# Reshaping an antibody interface against a FluMu domain protein

The target is a Mu-like prophage FluMu N-terminal domain-containing protein from Roseobacteraceae.

Target sequence: MKLFIQATTPSGTFFRAGRMWTKDGTVVDSDDFTDADAKAIENEPHLKVRTATPAEIAASDVPAAIPTEAEVIDALLSAIPQMADDDFTKAGLPDMGKLRAAVAIDDKLVTPELRDAAMEQLVKGGFKAPLKA

Starting antibody Fv, with VH and VL each numbered sequentially: VH: EVQLQESGPSLVKPSQTLSLTCSVTGDSVTSITWSWIRKFPGNKLEYMGYITLRGTTGYHPSLKSRISITRDTSKNQYYLQLNSVTTEDTATYYCASLRRDVWGAGTTVTVSS VL: DIVLTQSPATLSVTPGDSVSLSCRASQSVGSDLHWYQQKSHESPRLLIKYASELVSGIPSRFSGSGSGTDFTLSINSVETEDFGMYFCQQRNDLPYTFGGGTKLEIK

Modelled complex:
């Protein structure tokens, strides 16, 4: 089933389910998502989801945009709290290999600097990294 | 097109603070991660540290007691401050964006009495 | 810190020769290894990213290979503008580190 998904944020972009969404909309196949990711997309208040029109389907083979660093951080903010305790280093930081596996972003764009930025924001918000005792 | 330009003193005395400015054009200082890198006499390069779009900084362990990287979003600039310099801090200093694959021209700073 | 060891330290060649420059990491960096050229009084110029991806605008005589700990920059038929310093850089772990460099000079 072909869906048309739009970001509704004032900025016109929003990361969810490992992908950047724009206000202009993206045609996707619902079969390309896990049940968990499809549910996350449908329940996300910053995404508007509907069936794609035939015209939109015909126009839709556009290469995915390369995410900005802000969009990468947003994905990491969502992924890090869901990582297992064993996926953190002894210093309390997400292991980079496990972090890259936890997001659907090109590994080259998931950098230690952006992990550090996401962690700083999460810790300010009350996130407590797993303790290794 | 992103362009970076370093500015600051070419001569600093030992024990003083080295302060450099990177002026950014063609992108916002708040859009990506920016870095400082230096090249010593003898062609050794050292990654000094970074500042992210969210203002998070990280520093080389050998420098973290005396380095500070900051930014001014209204001037579209970011800065290097290195305290308590010695002659071993004599180097060419570069601002850079590794994601944009762009480097400034570099500024040579000599630390000498 | 991940140490990158470049060899040889100096490589003297005649234009037209083909050469290989080595970079070895003290621990695996996957493919997060990058090659720069730096000529006198210039900033570093990225040639190869992620071990083997040729940067747009870099001549095809440059190529990179390797993964993990052992990496090679190859120059097929060196031209006179190729003389200068070559550095590898890893971006796998902070702090990012550079190799000590290989000087490519005219024989």
């Amino acid at each position: 089933m072909k869906l048309f998904i739009q970001a509704t944020t004032p900025s016109g972009t929003f990361f969810r389910a490992g992908r950047m969404w724009t206000k202009d909309g993206t045609v996707v196949d619902s079969d390309d998502f896990t049940d968990a990711d499809a549910k996350a997309i449908e329940n996300e208040p910053h995404l508007k989801v509907r069936t794609a029109t035939p015209a939109e389907i015909a126009a839709s083979d556009v290469p995915a945009a390369i995410p900005t660093e802000a969009e990468v951080i947003d994905a990491l903010l969502s992924a890090i709290p869901q990582m297992a305790d064993d996926d953190f280093t002894k210093a309390g930081l997400p292991d980079m290999g496990k972090l890259r596996a936890a997001v659907a972003i090109d590994d080259k764009l998931v950098t230690p600097e952006l992990r550090d930025a996401a962690m700083e924001q999460l810790v300010k918000g009350g996130f407590k990294a797993p303790l290794k005792a | 097109e992103v362009q970076l330009q370093e500015s600051g003193p070419s001569l600093v005395k030992p024990s003083q603070t080295l302060s450099l400015t990177c002026s950014v054009t063609g992108d916002s200082v708040t859009s990506i991660t920016w870095s400082w890198i230096r090249k010593f006499p003898g062609n050794k390069l050292e990654y000094m540290g970074y500042i992210t779009l969210r203002g998070t900084t990280g520093y080389h362990p050998s420098l973290k007691s005396r380095i500070s990287i900051t930014r001014d979003t209204s001037k579209n600039q970011y800065y290097l401050q290195l305290n308590s310099v010695t002659t071993e801090d004599t180097a060419t200093y570069y601002c850079a964006s590794l994601r944009r694959d762009v480097w400034g021209a570099g500024t040579t700073v000599t630390v000498s009495s | 810190d991940i140490v990158l060891t470049q060899s040889p330290a100096t490589l003297s060649v005649t234009p037209g020769d083909s050469v290989s420059l080595s970079c070895r990491a003290s621990q695996s960096v996957g493919s997060d290894l990058h090659w720069y050229q730096q000529k006198s009084h210039e900033s570093p110029r990225l040639l190869i990213k992620y071990a083997s991806e040729l940067v747009s605008g870099i001549p095809s005589r440059f190529s990179g290979s390797g993964s993990g700990t052992d990496f090679t920059l190859s120059i097929n038929s060196v031209e006179t503008e190729d003389f200068g310093m070559y550095f590898c850089q890893q971006r796998n772990d902070l702090p990012y580190t550079f190799g000590g460099g290989t000087k490519l000079e005219i024989k």

All structures and rankings here are computed predictions, untested by experiment.

## The VH loops and the contact with target K108

Round 1 makes the replacements VH T56Y and VL E53D, and ranks far lower than the start. VH T56 lies against target D116 and A117 and hydrogen-bonds to E120, while VL E53 forms a salt bridge with target K108. The variant cannot be placed reliably. Tyrosine may crowd the helix, or the shorter aspartate may miss the lysine. The start remains the working design.

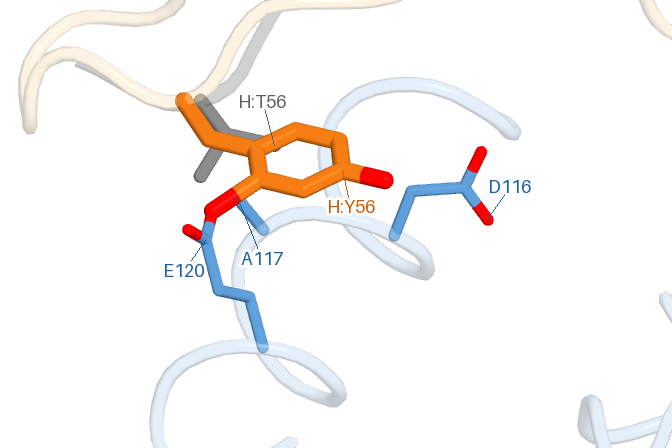
VH T56Y beside target D116, A117 and E120, with the old side chain gray, the new one orange and target residues blue. Only one of the repeated predictions is pictured each time, with dashes for its possible hydrogen bonds; the text goes by what most predictions agree on, which may be fewer bonds.

Round 2, with VH I32M and VH Y50T, scores far below the working design. VH I32 rests on target E69, and VH Y50 covers target E113 and hydrogen-bonds to D116. No dependable complex emerges, perhaps because threonine lacks the ring's reach.

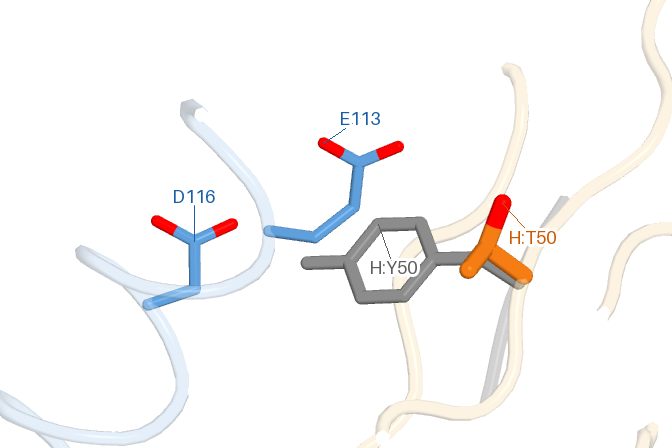
VH Y50T overlaid on the earlier pose, with target E113 and D116.

In round 3, VH T52E with VH R54I ranks far lower. VH T52 contacts target E113 and A117, while VH R54 meets target I73, pairs with D74 and hydrogen-bonds to Q121. The variant's placement is uncertain, but a glutamate beside target E113 would plausibly be repelled.

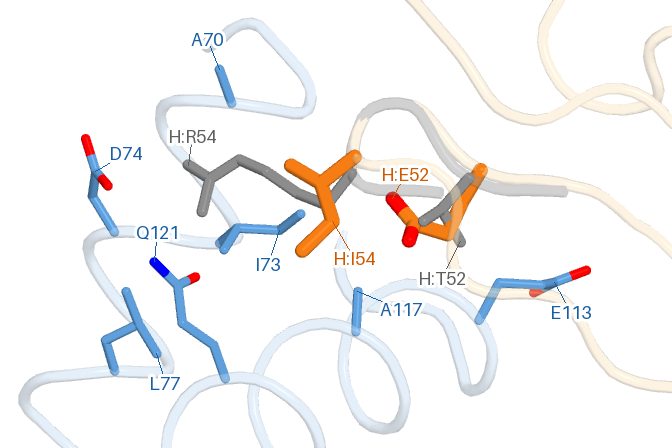
VH T52E and VH R54I with target I73, D74, E113, A117 and Q121.

Round 4 combines VH S31Y and VH Y50N, which score far below the working design. VH S31 only grazes target E69, so it has little contact to lose, whereas VH Y50N removes the ring over target E113. With no trustworthy structure, that loss cannot be separated from the added bulk at VH 31.

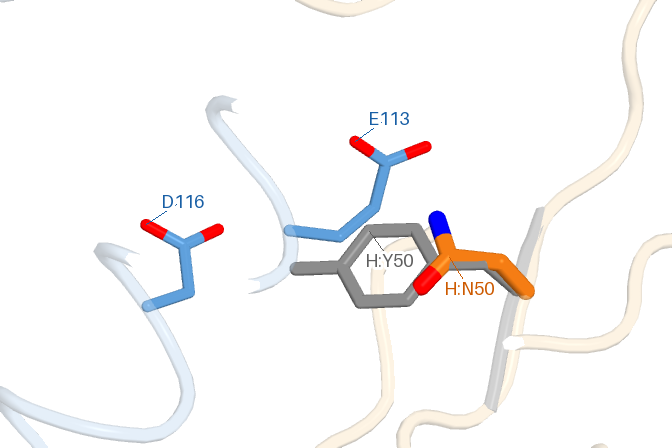
VH Y50N superimposed on the earlier pose, near target E113 and D116.

Round 5 pairs VH R54T with VL Y50W and ranks higher. VH T54 gives up the arginine's bonds to target D74 and Q121, and only brushes I73, A117 and Q121. VL W50 stays against target K108 but lacks the tyrosine's hydrogen bond to its backbone. The lost bonds do not explain the gain, though the broader ring may suit the lysine's hydrocarbon stem. Both replacements enter the working design.

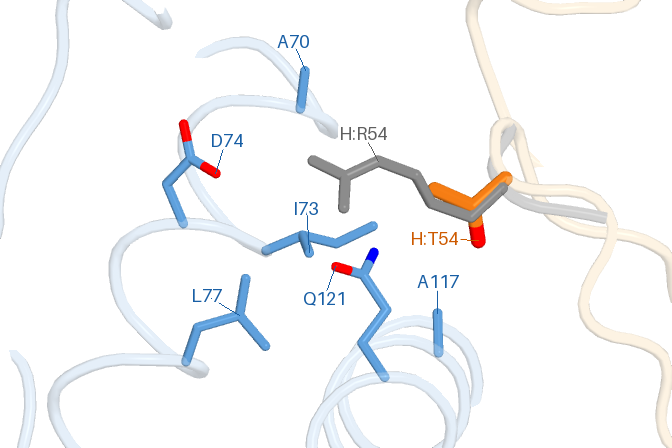
VH R54T among target I73, D74, A117 and Q121.

## The target's E113 helix and R100

Round 6 introduces VH Y50F and VL D32E, scoring far below the new working design. Phenylalanine touches target E113 and D116 but has no hydroxyl to bond to D116. VL E32 keeps the aspartate's salt bridge to target R100 and adds contact with M96 and P112. A nonpolar ring may suit the two acids poorly, or the longer glutamate may fit awkwardly.

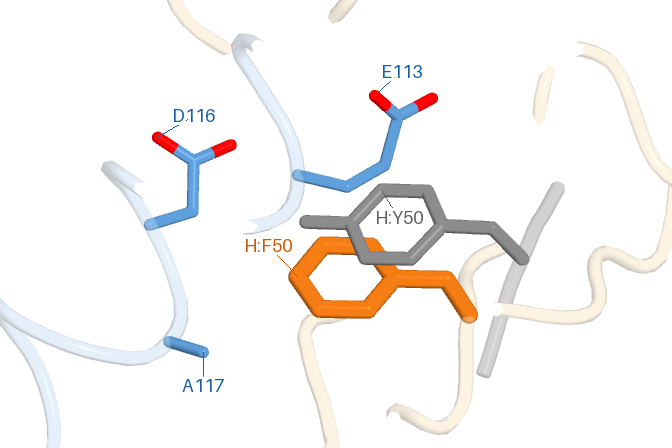
VH Y50F next to target E113, D116 and A117.

With VH Y50K and VL Y96W, round 7 ranks far lower. Both tyrosines lie against target E113, and VL Y96 also hydrogen-bonds to it and contacts target P112. The variant finds no convincing arrangement, even though lysine complements the local charge. Shape and hydroxyl placement may matter more here.

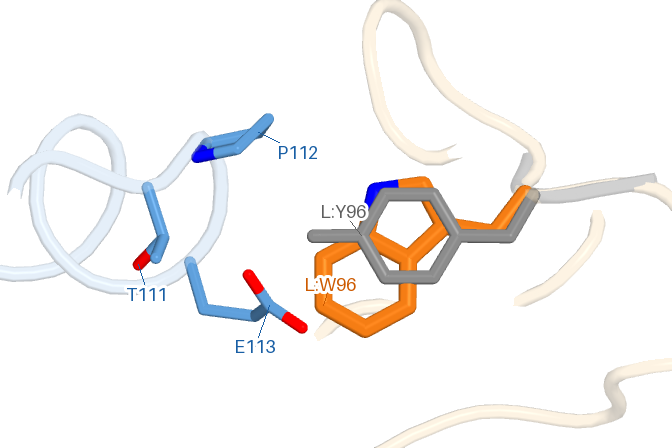
VL Y96W laid over the earlier pose, with target T111, P112 and E113.

Round 8 brings VH T56S and VL D32Y, and scores above the working design. Serine keeps the contact with target A117 and the hydrogen bond to E120, but no longer touches D116. VL Y32 exchanges the salt bridge to target R100 for a hydrogen bond plus packing, which may help because aromatic rings sit well against arginine.

Elsewhere, VL L94 gains contact with target E113, VH T52 leaves target A117, and VH Y50 loses its hydrogen bond to target D116. Losing that bond is therefore unlikely to explain round 6 by itself. Both replacements are carried forward.

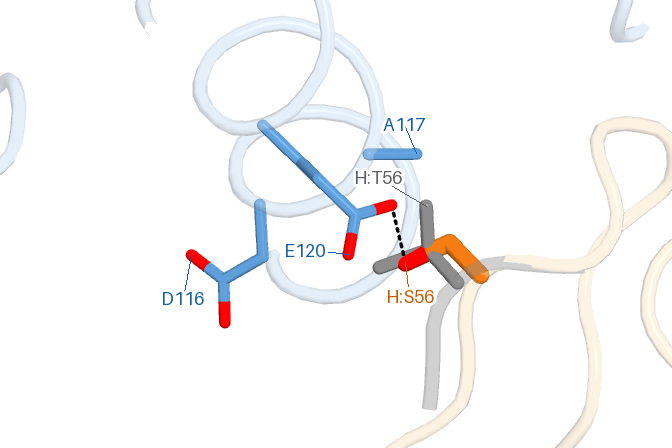
VH T56S alongside target D116, A117 and E120.

## Around target E69 and I73

In round 9, VH R99E with VL Y96I ranks far lower than the updated working design. VH R99 pairs with target E69, hydrogen-bonds to the P67 backbone and leans on L109. Glutamate instead puts a negative charge near target E69, probably causing repulsion. VL I96 hardly reaches target E113 and cannot bond to it. New hydrogen bonds from VH Y47 to target E113 and VL N92 to target R100 do not compensate.

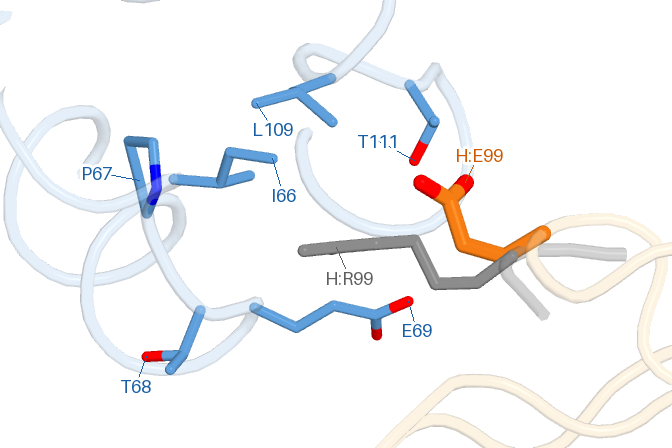
VH R99E with target P67, E69 and L109.

Round 10, combining VH T52S and VH T54V, scores far below the working design. Valine makes fuller contact with target I73, but serine loses the contact with target E113, and VH S56 no longer bonds to target E120. The threonine methyl at VH 52 may help seat the loop.

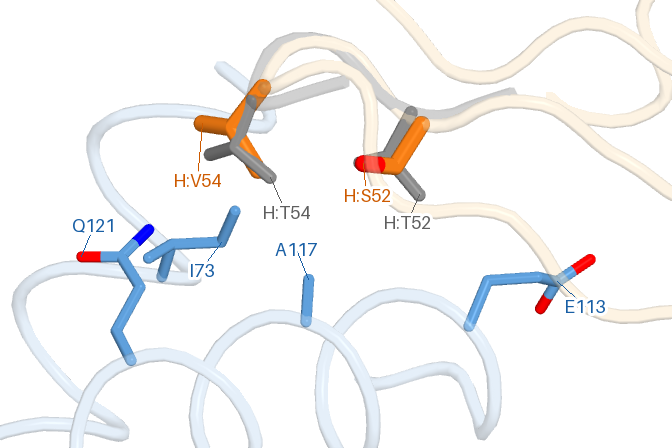
VH T52S and VH T54V near target I73, E113, A117 and Q121.

VH T52R and VH L53N follow in round 11 and rank far lower. VH T52 sits against target E113, and VH L53 nestles among target E69, A70 and I73. The new contacts cannot be modelled with confidence. Arginine may be too large, or asparagine too polar for the leucine's site.

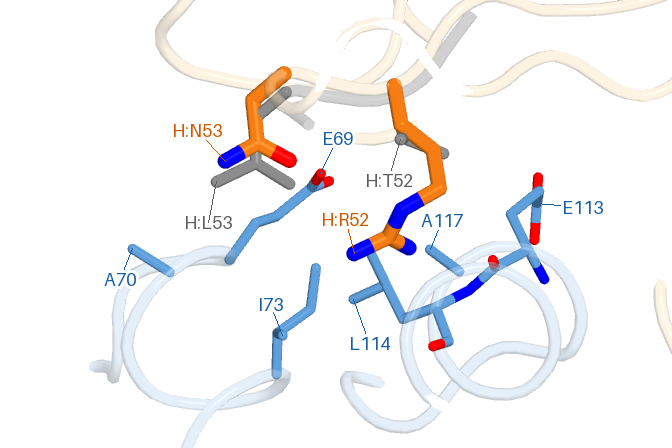
VH T52R and VH L53N overlaid on the earlier pose, with target E69, A70, I73 and E113.

Round 12 applies VH R99T and the reversion VL Y32D, scoring far below the working design. Threonine only skims target E69, losing the arginine's bonds, while aspartate restores the salt bridge to target R100 at the cost of ring packing. The antibody shifts, bringing VH Y47 to target E113 and VL W50 to target D107. Together with round 9, this suggests that VH R99 is an anchor.

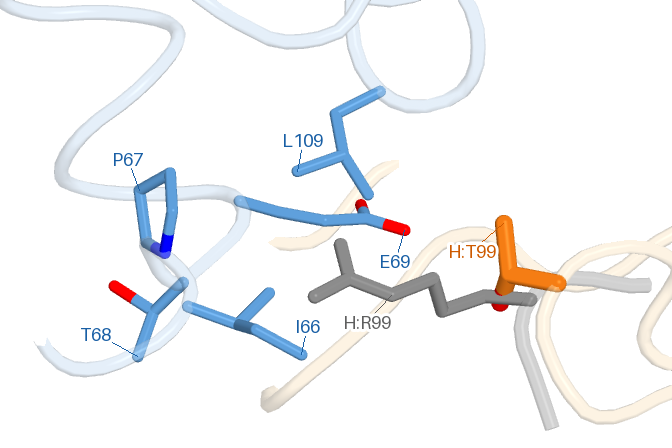
VH R99T beside target P67, E69 and L109.

## The VL loops at target R100 and P112

Round 13 tests VH Y50G with VL Y32T and ranks far lower. The replacements remove the rings lying on target E113 and R100, and no reliable placement results. Such small residues probably leave both surfaces uncovered.

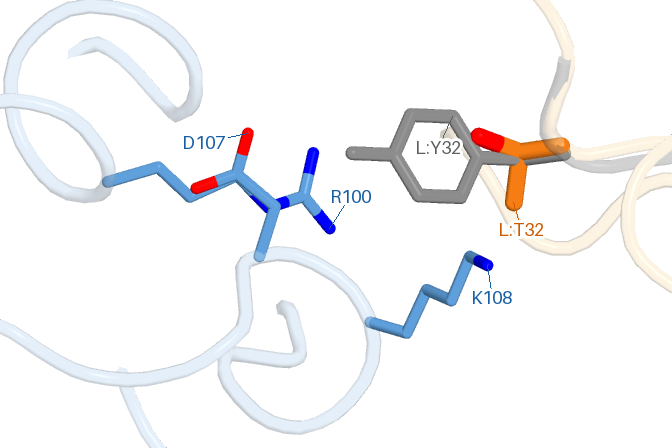
VL Y32T superimposed on the earlier pose, with target R100, D107 and K108.

In round 14, VL Y32M and VL Y96L score below the working design. Methionine contacts target R100 and D107 without the tyrosine's hydrogen bond, and leucine scarcely meets target P112 and E113. As in round 9, VH Y47 and VL N92 pick up hydrogen bonds to target E113 and R100, respectively. Hydrophobic bulk seems to replace only part of what these tyrosines offer.

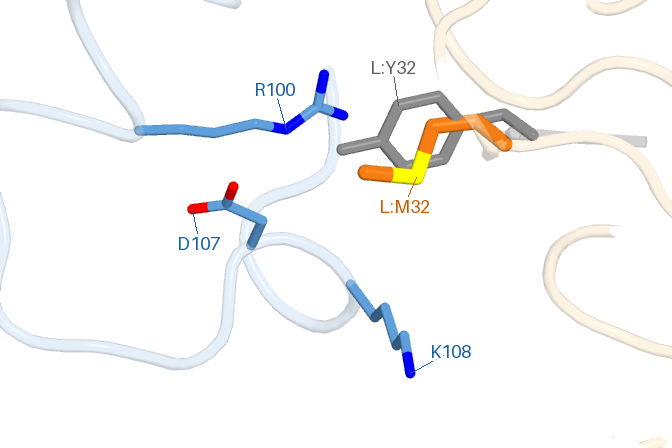
VL Y32M near target R100, D107 and K108.

Round 15, with VH Y50I and VL L94V, ranks far lower. VH Y50 contacts target E113, and VL L94 spans target P112 and E113. The variant's position is unresolved, but its shorter, branched side chains may fail to reach that patch.

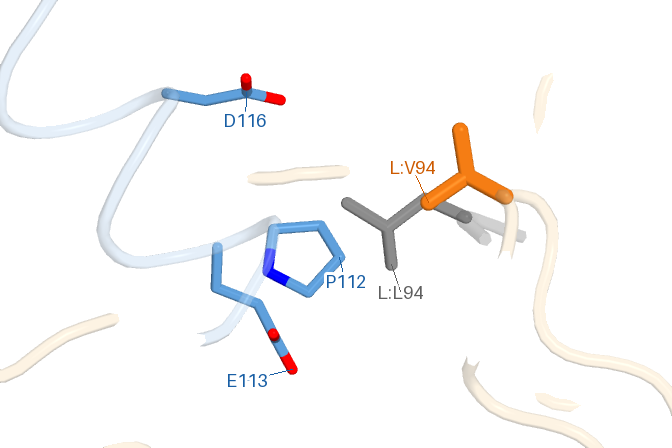
VL L94V laid over the earlier pose, with target P112, E113 and D116.

## The whole interface

The best design comes from round 8 and ranks far higher than the start, with a confidently predicted interface. It carries VH R54T, VH T56S, VL D32Y and VL Y50W. These arrive in pairs, so none earns individual credit.

Final sequences: VH: EVQLQESGPSLVKPSQTLSLTCSVTGDSVTSITWSWIRKFPGNKLEYMGYITLTGSTGYHPSLKSRISITRDTSKNQYYLQLNSVTTEDTATYYCASLRRDVWGAGTTVTVSS VL: DIVLTQSPATLSVTPGDSVSLSCRASQSVGSYLHWYQQKSHESPRLLIKWASELVSGIPSRFSGSGSGTDFTLSINSVETEDFGMYFCQQRNDLPYTFGGGTKLEIK

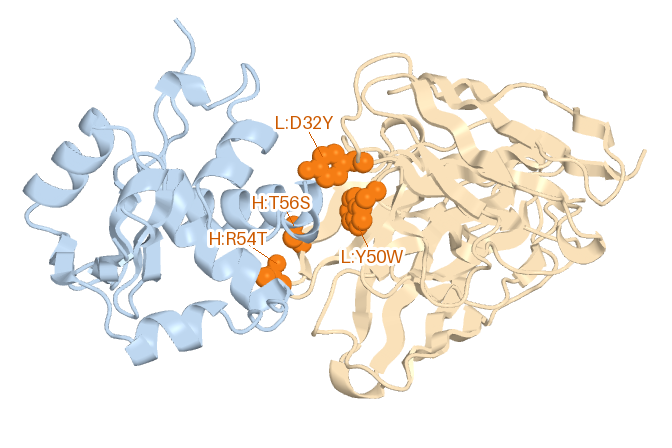
The final complex, with the target pale blue, the antibody pale orange and side chains that differ from the start as orange spheres.

The predictions favor a binder that meets target E69 with a long, positive side chain at VH R99 and hydrogen bonds from VH T33, flanked by hydrophobic VH I32 and VH L53. Around target P112 and E113, they favor the close fit of VH Y50, VH T52, VL L94 and VL Y96. Target R100 and K108 appear to suit aromatic partners, VL Y32 and VL W50, with VL E53 supplying a salt bridge to the lysine. Small polar residues suffice at VH 54 and VH 56, the latter bonding to target E120.

The same predictions argue against placing acids beside target E69 or E113, replacing the tyrosines at VH 50 and VL 96, or changing VH T52. Even a complementary charge appears to offer little when the side chain does not fit.